The target is Protein yippee-like, from Pentapetalae.

Target sequence: MASGDYPLYSCRNCRNPLAFYSDLISTSFKAKSGQAYMFSHVINVVLGKKEDRHMITGLYTIADIYCSNCGEELGWKYVMSYDIKQRYKEGNFIVEKLKILEEN

Starting binder sequence: MDIEKILENLKKHFDAELSFDESDDKYHLIVEANEEKHENPDLWYEKKAKTLEELFELTVKFFKAQLGTTNPELYKAIFLN

Structure prediction before any mutation:
């Protein structure tokens, strides 16, 4: 059920709804296209294969995420974080800022 | 802390820019990792503050949380060198 969780973020390519503002955790991430946002929950995405990835901030198991409607590559999900200080990232999603639109 | 040295070290390892914005009378620091220097760069840091001391206290806190245990030699090279 929709609530007071506007604005909504949608896929820039096809306008598929992806995330709510109220689920935004952090803007201090980077991905291929530039700045990226961390959300605690997203909808309408498809996960790719899990793989280990060494990043500047540590070692993670991640799965890339794609728009369920158009297939646009959006970012990744943190499946596992191998450092205790980075454990808060587990289960959260990175979505590239340039791949989304803020809907009102 | 030695703000000038920290900024110099940030620029060695990241794309870092410090500016002063007269419209809000604040210092603005942007630090982002890049693929030229790091495989799988995942850091973007952007902060404004009224004084350099406040700005760099916040900056140290952020980078200690992100790198202090997972990339301690990089953290030390920037903030404790």
């Amino acid at each position: 059920m929709a609530s007071g969780d506007y604005p909504l973020y949608s896929c820039r390519n096809c306008r598929n709804p992806l995330a709510f503002y109220s689920d935004l955790i952090s803007t201090s991430f980077k991905a291929k296209s530039g700045q990226a946002y961390m959300f605690s929950h997203v909808i309408n995405v498809v996960l790719g294969k899990k793989e280990d990835r060494h990043m500047i901030t540590g070692l993670y198991t991640i799965a890339d995420i794609y728009c369920s409607n158009c297939g646009e590559e959006l970012g990744w999900k943190y499946v596992m974080s191998y450092d205790i200080k980075q454990r808060y990232k587990e289960g959260n999603f990175i979505v590239e800022k340039l791949k989304i639109l803020e809907e009102n | 802390m030695d703000i000038e040295k920290i900024l110099e070290n940030l620029k060695k390892h990241f794309d870092a820019e410090l500016s002063f914005d007269e419209s809000d009378d604040k210092y603005h620091l942007i630090v982002e990792a890049n693929e030229e220097k790091h495989e799988n760069p995942d850091l973007w840091y952007e902060k404004k503050a009224k004084t350099l001391e406040e700005l760099f206290e916040l900056t140290v806190k952020f980078f200690k949380a992100q790198l202090g245990t997972t990339n301690p030699e990089l953290y030390k090279a920037i903030f404790l060198n």

Every structure and outcome described here is a computational prediction, and none comes from an assay.

What happens when the starting binder takes L to I at position 67 and L to F at position 74? L67, in its second helix, rests against target I56 and T57, while L74, in its third, grazes I56.

Prediction: The mutant is expected to be a weaker binder, so the start remains the working design. Both new side chains keep the old partners, and binder W44 gains a backbone hydrogen bond with target S28. These contacts do not explain the decline.

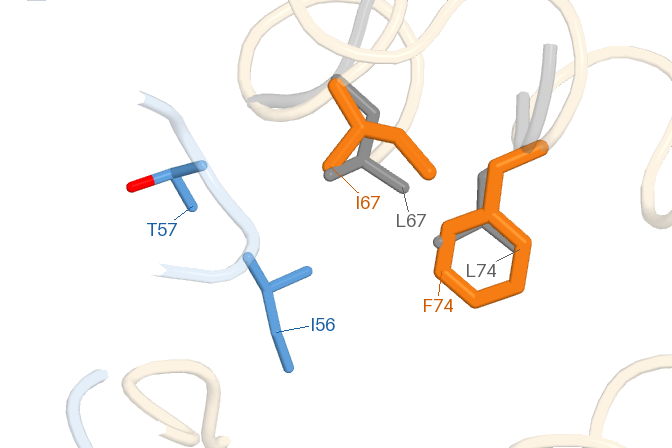
Binder substitutions L to I at 67 and L to F at 74 beside target I56 and T57, with old side chains gray, new ones orange and target residues blue. Each close-up shows one of several predicted models, with close polar atoms joined by dashes; the discussion ignores those that don't recur across predictions.

How does the binder respond to L to V at position 43 and A to D at position 65? Loop residue L43 leans on target T57, and A65, in the second helix, hydrogen-bonds through its backbone to target Q86.

Prediction: Affinity increases, and this mutant becomes the working design. D65 keeps the backbone bond and adds a salt bridge to target K85. V43 only brushes target S28, F29, K30 and T57, while binder W44 gains a backbone bond with S28. The new charge pair is a plausible cause, though the smaller valine may contribute.

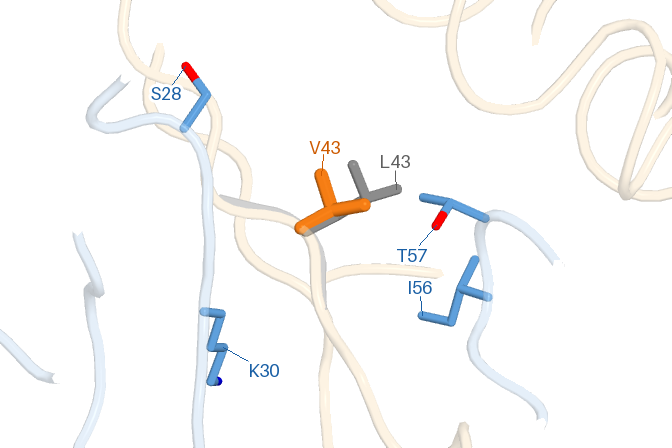
L to V at binder position 43, with target S28, K30, I56 and T57.

What follows from E to D at position 32 and A to S at position 33? E32, on the binder's second strand, forms a salt bridge with target K30, which also hydrogen-bonds to the backbone of loop residue A33.

Prediction: The mutant scores above the working design and replaces it. D32 keeps the salt bridge and also lies against K30. S33 only skims target K30 and I56, and binder W44 stops pressing on target S28. The shorter acid may fit the lysine more snugly here, but neither substitution is tested alone.

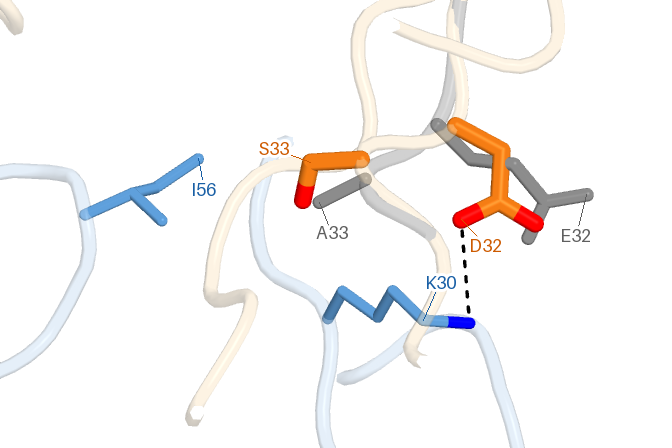
E to D at binder position 32 and A to S at 33, with target K30 and I56.

What about F to L at position 14 with D to P at position 65? Loop residue F14 lightly touches target I56, and D65 pairs with target K85 and bonds through its backbone to Q86.

Prediction: Affinity decreases, and neither substitution is kept. L14 has no lasting target contact. P65 retains the backbone bond but cannot form the salt bridge, and binder D42 loses its bond to the backbone of target T57. The missing charge may matter, and proline can also strain a helix.

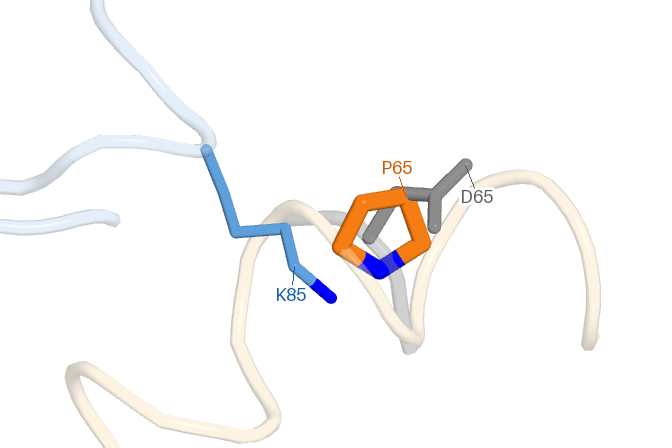
D to P at binder position 65, with target K85.

Where do D to N at position 32 and D to M at position 42 lead? D32 pairs with target K30. Loop residue D42 shares a backbone hydrogen bond with K30, lies against target M55 and T57, and bonds to both the side chain and backbone of T57.

Prediction: A much weaker binder is expected, and the working design stands. The mutant cannot be placed reliably on the target, so its contacts are unknown. Position 42 is the likelier culprit, since methionine cannot reproduce the side-chain hydrogen bonds of a compact aspartate.

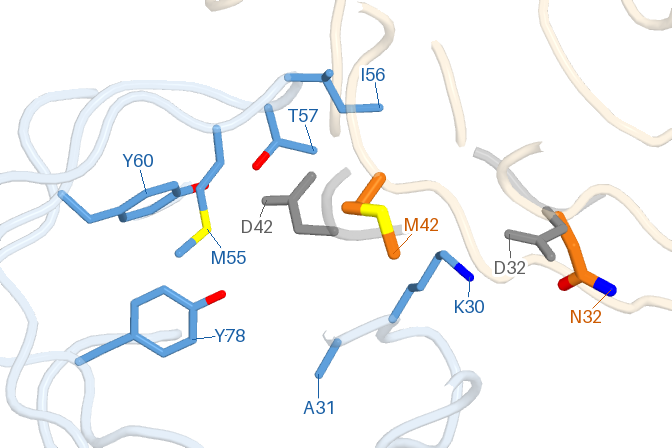
D to M at binder position 42 and D to N at 32, laid onto the earlier pose, with target K30, M55, I56 and T57.

What comes of three loop substitutions, N to W at position 34, N to T at position 40 and T to M at position 70? N34 grazes target K30. N40 lies against target R53 and M55 and bonds to the backbone of H54 and I56. T70 bonds to the backbone of target T57 and contacts G58 and D83.

Prediction: The mutant scores far below the working design and is dropped. W34 finds no steady partner. T40 makes backbone bonds with H54 and I56 but leaves R53, and M70 lacks the hydroxyl for the T57 bond. Binder D42, Q66 and T69 lose hydrogen bonds too, suggesting a wider loosening of the polar network.

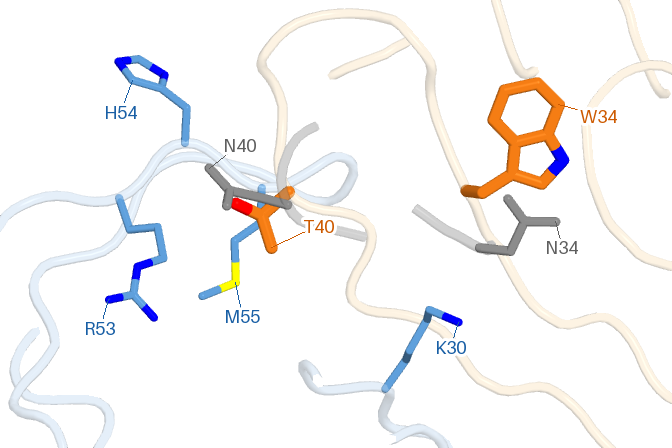
N to T at binder position 40 and N to W at 34, with target K30, R53, H54 and M55.

How do N to L at position 40 and L to Y at position 67 fare? N40 runs along target R53 to I56, bonding to the backbone, and L67 sits against target I56 and T57.

Prediction: Affinity falls steeply, and the working design is unchanged. No trustworthy binding arrangement emerges. Leucine lacks asparagine's hydrogen-bonding amide, and tyrosine may be too large for position 67, but their effects cannot be separated.

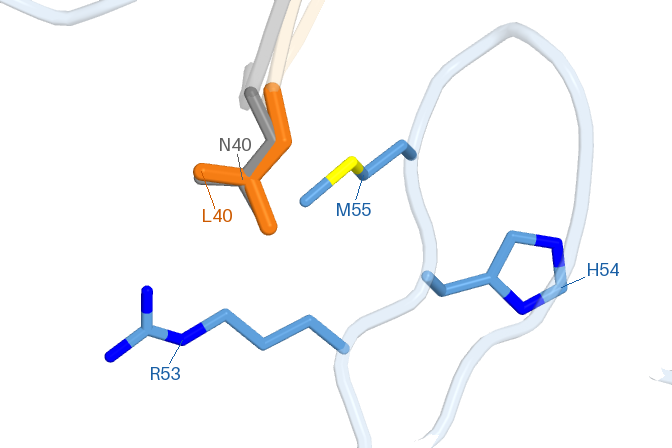
N to L at binder position 40, with target R53, H54 and M55.

What is the effect of D to E at position 32, V to L at position 43 and W to Y at position 44? D32 pairs with target K30, and V43 brushes target S28 to K30 and T57. W44, on the third strand, covers target F29, K30 and Q35 and shares a backbone bond with S28.

Prediction: This is expected to be a weaker binder, so it is set aside. E32 only skims K30, L43 leans on T57, and Y44 keeps tryptophan's partners. Binder N40, P41 and D42 each lose a contact, although S33 and D42 gain others. The bulkier leucine may shift this loop.

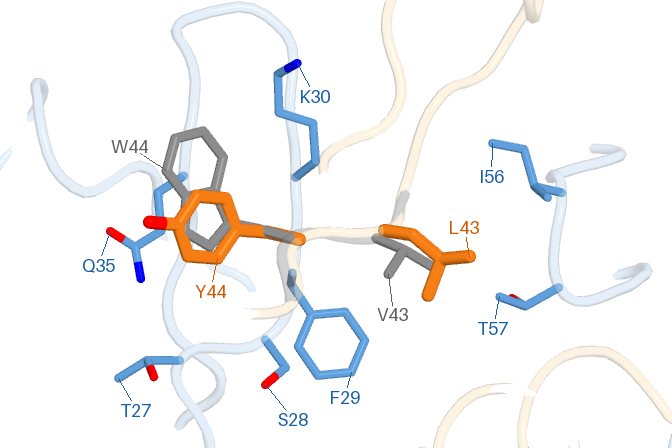
W to Y at binder position 44 and V to L at 43, with target S28, F29, K30, Q35 and T57.

What happens with D to E at position 32, K to E at position 47 and T to S at position 70? D32 pairs with target K30, and K47, on the third strand, has no steady target contact. T70 bonds to the backbone of target T57 and touches G58 and D83.

Prediction: The mutant scores above the working design, and all three substitutions carry forward. E32 forms the salt bridge this time. S70 keeps the T57 bond, gives up G58 and adds a backbone bond to D83, perhaps because losing a methyl lets the loop settle closer. E47 makes no lasting contact, so any effect it has is probably indirect.

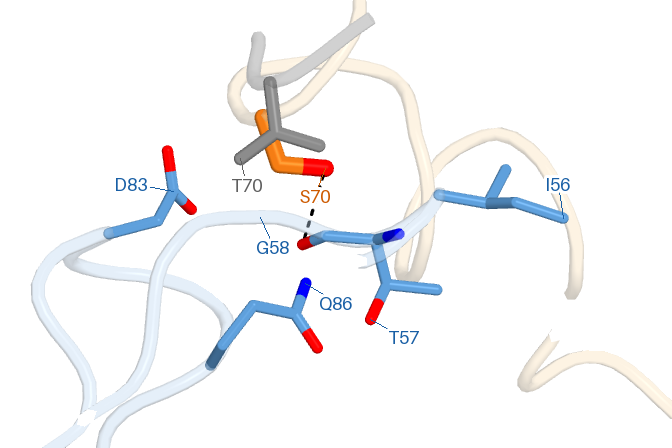
T to S at binder position 70, with target T57, G58 and D83.

What do N to W at position 34 and L to M at position 74 do? N34 lightly touches target K30, and L74 just reaches target I56.

Prediction: Affinity drops sharply, and both are discarded. M74 makes fuller contact with I56, while W34 again has no steady partner. The contacts do not account for so large a loss, though both mutants carrying W34 fare badly, hinting that this loop handles a bulky ring poorly.

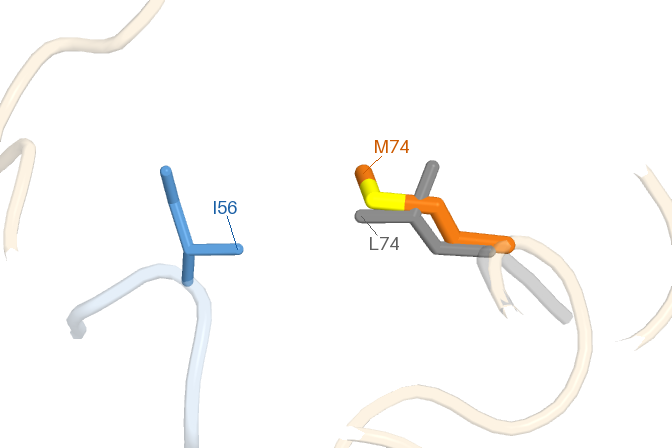
L to M at binder position 74, with target I56.

How does the binder take N to S at position 40 and Q to E at position 66? N40 contacts target R53 and M55 and bonds to the backbone of H54. Q66, in the second helix, hydrogen-bonds to target Y88 and K89, and through its backbone to Q86.

Prediction: The mutant scores below the working design and is not kept. E66 holds the same partners, now forming a salt bridge with K89. S40 still touches R53 and M55 but loses the H54 bond. Serine may be too short to reach, a loss the new charge pair apparently does not offset.

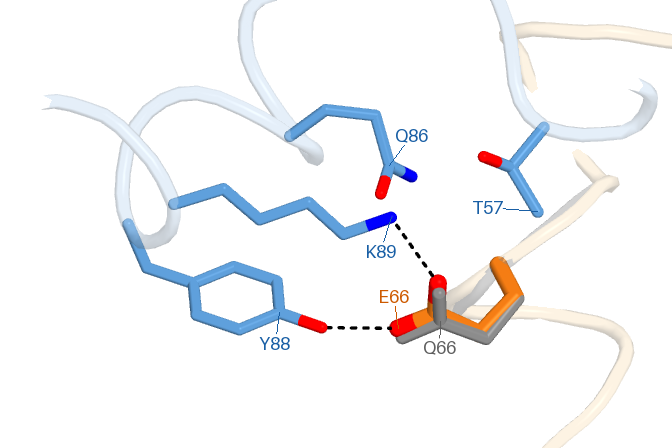
Q to E at binder position 66, with target Q86, Y88 and K89.

What results from N to V at position 40, V to Q at position 43 and E to L at position 46? N40 bonds to the backbone of target H54, V43 now rests against target I56, and E46, on the third strand, grazes target Q35.

Prediction: The mutant is expected to bind far more weakly and is dropped. Its position on the target is too uncertain to read contacts from. Losing the amide at 40 and putting a polar side chain beside the hydrophobic I56 could both contribute.

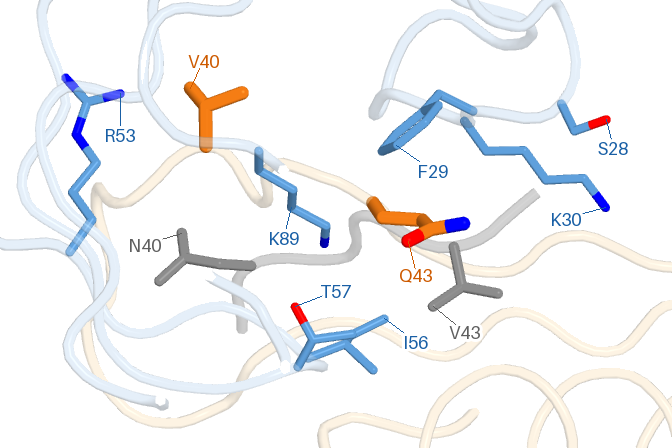
V to Q at binder position 43 and N to V at 40, with target K30, R53, I56 and T57.

What about H to Q at position 28 with W to Y at position 44? Binder H28, on the second strand, has no lasting target contact, while W44 covers target S28, F29, K30 and Q35.

Prediction: Affinity is about unchanged, and the working design stays. Q28 remains out of contact, and Y44 covers the same patch. Either aromatic ring seems adequate, which suggests that tyrosine was not the main problem in the earlier mutant carrying it.

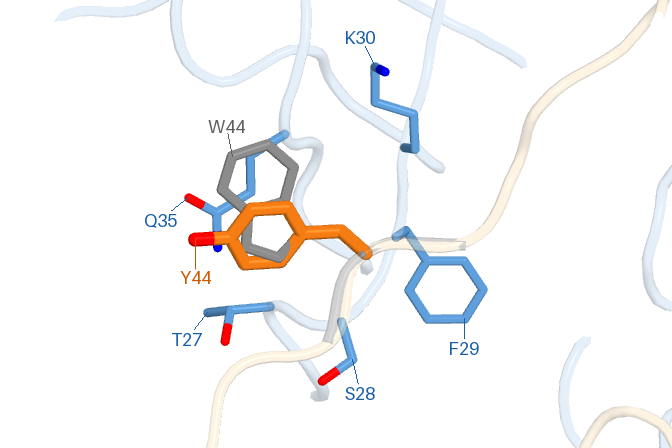
W to Y at binder position 44, with target S28, F29, K30 and Q35.

Where do P to H at position 41 and F to Y at position 62 take the binder? Loop residue P41 brushes target K30 and I56, and F62, in the second helix, sits against target S28.

Prediction: The mutant scores far below the working design, which is retained. H41 meets K30 and I56 more fully and binder N40 gains a backbone bond with I56, while Y62 only skims S28. Proline's rigidity may be worth more than the added contact, or tyrosine's hydroxyl may fit poorly.

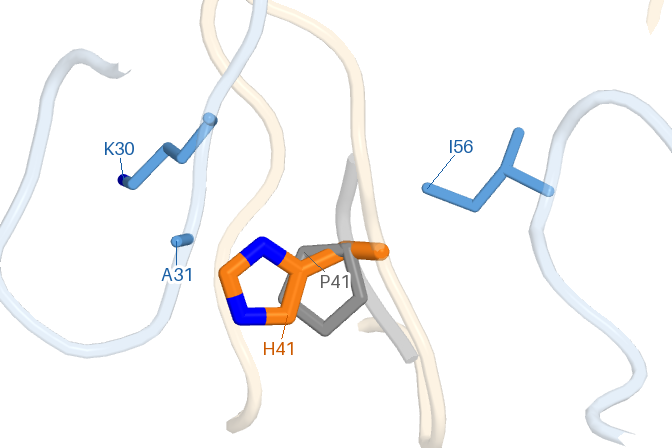
P to H at binder position 41, with target K30 and I56.

What follows from E to A at position 32 and V to I at position 43? E32 forms the salt bridge with target K30, and V43 touches target I56.

Prediction: The two designs score about level, so the working design stays. A32 loses steady contact with the target, I43 reaches both I56 and T57, and binder W44 gains a backbone bond with target S28. Either the salt bridge is worth little, or these gains make up for it.

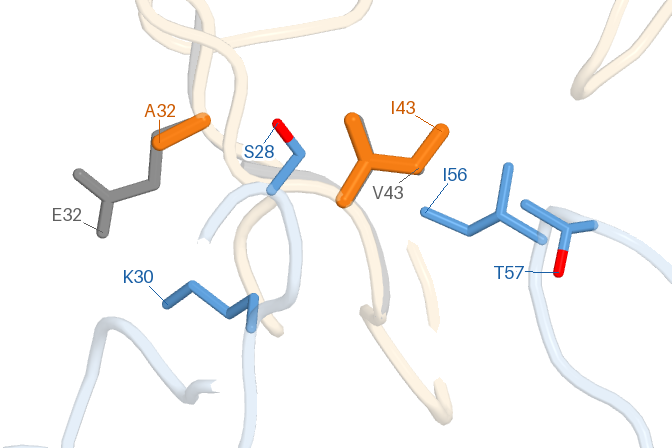
V to I at binder position 43 and E to A at 32, with target S28, K30, I56 and T57.

How do P to E at position 41, V to L at position 43 and F to M at position 62 play out? P41 grazes target K30 and I56, V43 rests on I56, and F62 lies against target S28.

Prediction: Affinity decreases greatly, and none is kept. E41 forms a salt bridge with K30, but L43 only brushes K30 and target T57, M62 loses steady contact, and binder D42 loses its bond to the I56 backbone. Loop shape and lost packing may outweigh the extra charge pair.

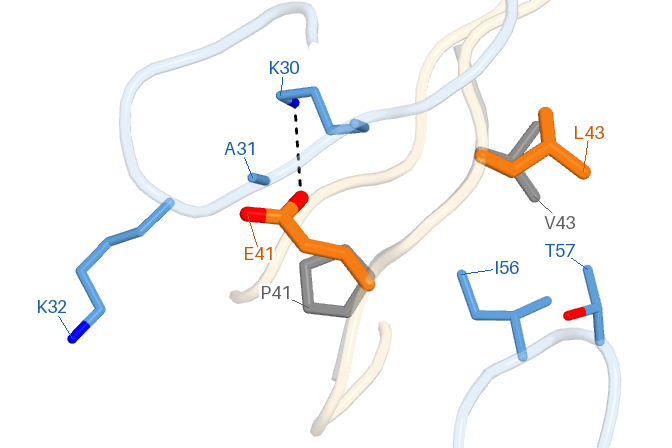
P to E at binder position 41 and V to L at 43, with target K30, I56 and T57.

What comes of E to Y at position 32 and D to K at position 65? These acids pair with target K30 and K85 respectively, and the D65 backbone also bonds to target Q86.

Prediction: A far weaker binder is expected, and the working design holds. Y32 lies against K30 without a salt bridge, K65 has no steady partner, and binder V43 leaves target I56. Since alanine was tolerated at 32, repulsion between K65 and K85 is the likelier cause, though tyrosine's bulk could add to it.

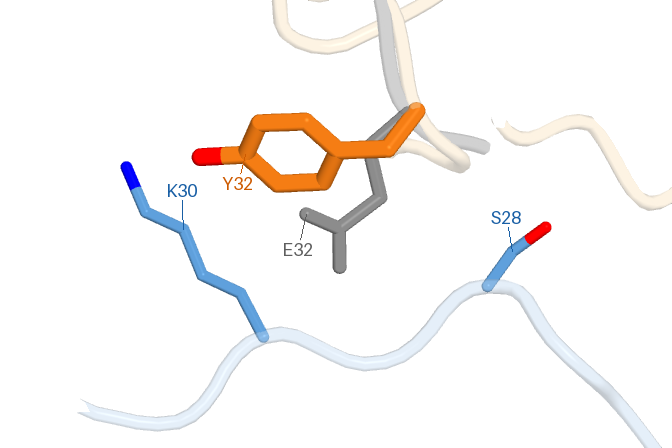
E to Y at binder position 32, with the old binder laid onto the new pose and target S28 and K30 drawn.

What happens with H to W at position 38, P to Y at position 41 and N to I at position 71? All sit in loops: H38 leans on target I56, P41 skims target K30 and I56, and N71 hydrogen-bonds to the I56 backbone.

Prediction: The mutant scores far below the working design and is dropped. W38 and I71 both touch I56 and Y41 meets K30, but the bond from position 71 is gone. Binder Q66 and S70 also lose hydrogen bonds, despite some gains at N40 and Q66. Larger hydrophobic side chains seem a poor trade for polar contacts and loop rigidity here.

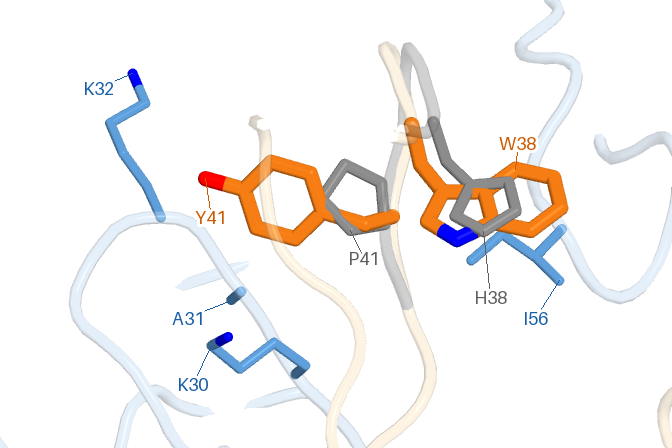
P to Y at binder position 41 and H to W at 38, with target K30 and I56.

The best design overall is the working design reached on taking serine at position 70. It differs from the start by A to S at 33, L to V at 43, K to E at 47, A to D at 65 and T to S at 70. It is expected to be a far stronger binder than the start, and its interface is modelled with confidence.

Final binder sequence: MDIEKILENLKKHFDAELSFDESDDKYHLIVESNEEKHENPDVWYEEKAKTLEELFELTVKFFKDQLGTSNPELYKAIFLN

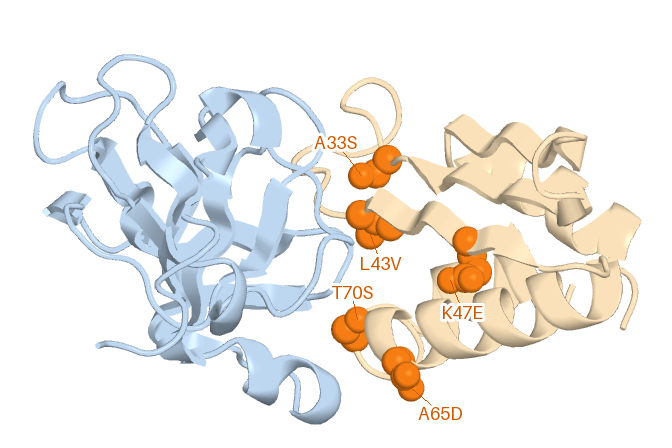
The whole final complex, with the target pale blue, the binder pale orange and the side chains that differ from the start as orange spheres.

Along target R53 to T57, the predictions favor compact polar side chains that hydrogen-bond to the backbone: binder N40, D42, S70 and N71. Around target I56, they favor keeping binder F14, H38 and L67, with valine or isoleucine at 43. The patch of target S28, F29, K30 and Q35 suits tryptophan or tyrosine at binder position 44, with F62 alongside. At target D83 to K89, they favor binder T69, Q66 and an aspartate at 65 facing K85. An acid at 32 pairs with target K30 but appears replaceable.

The predictions argue against lysine or proline at 65, tryptophan at 34, and replacing N40, P41, D42 or F62. Every mutant changes several residues at once, so these preferences are inferences, firmest where different replacements agree, as at 40 and 41. Extra contacts or salt bridges alone do not reliably raise predicted affinity.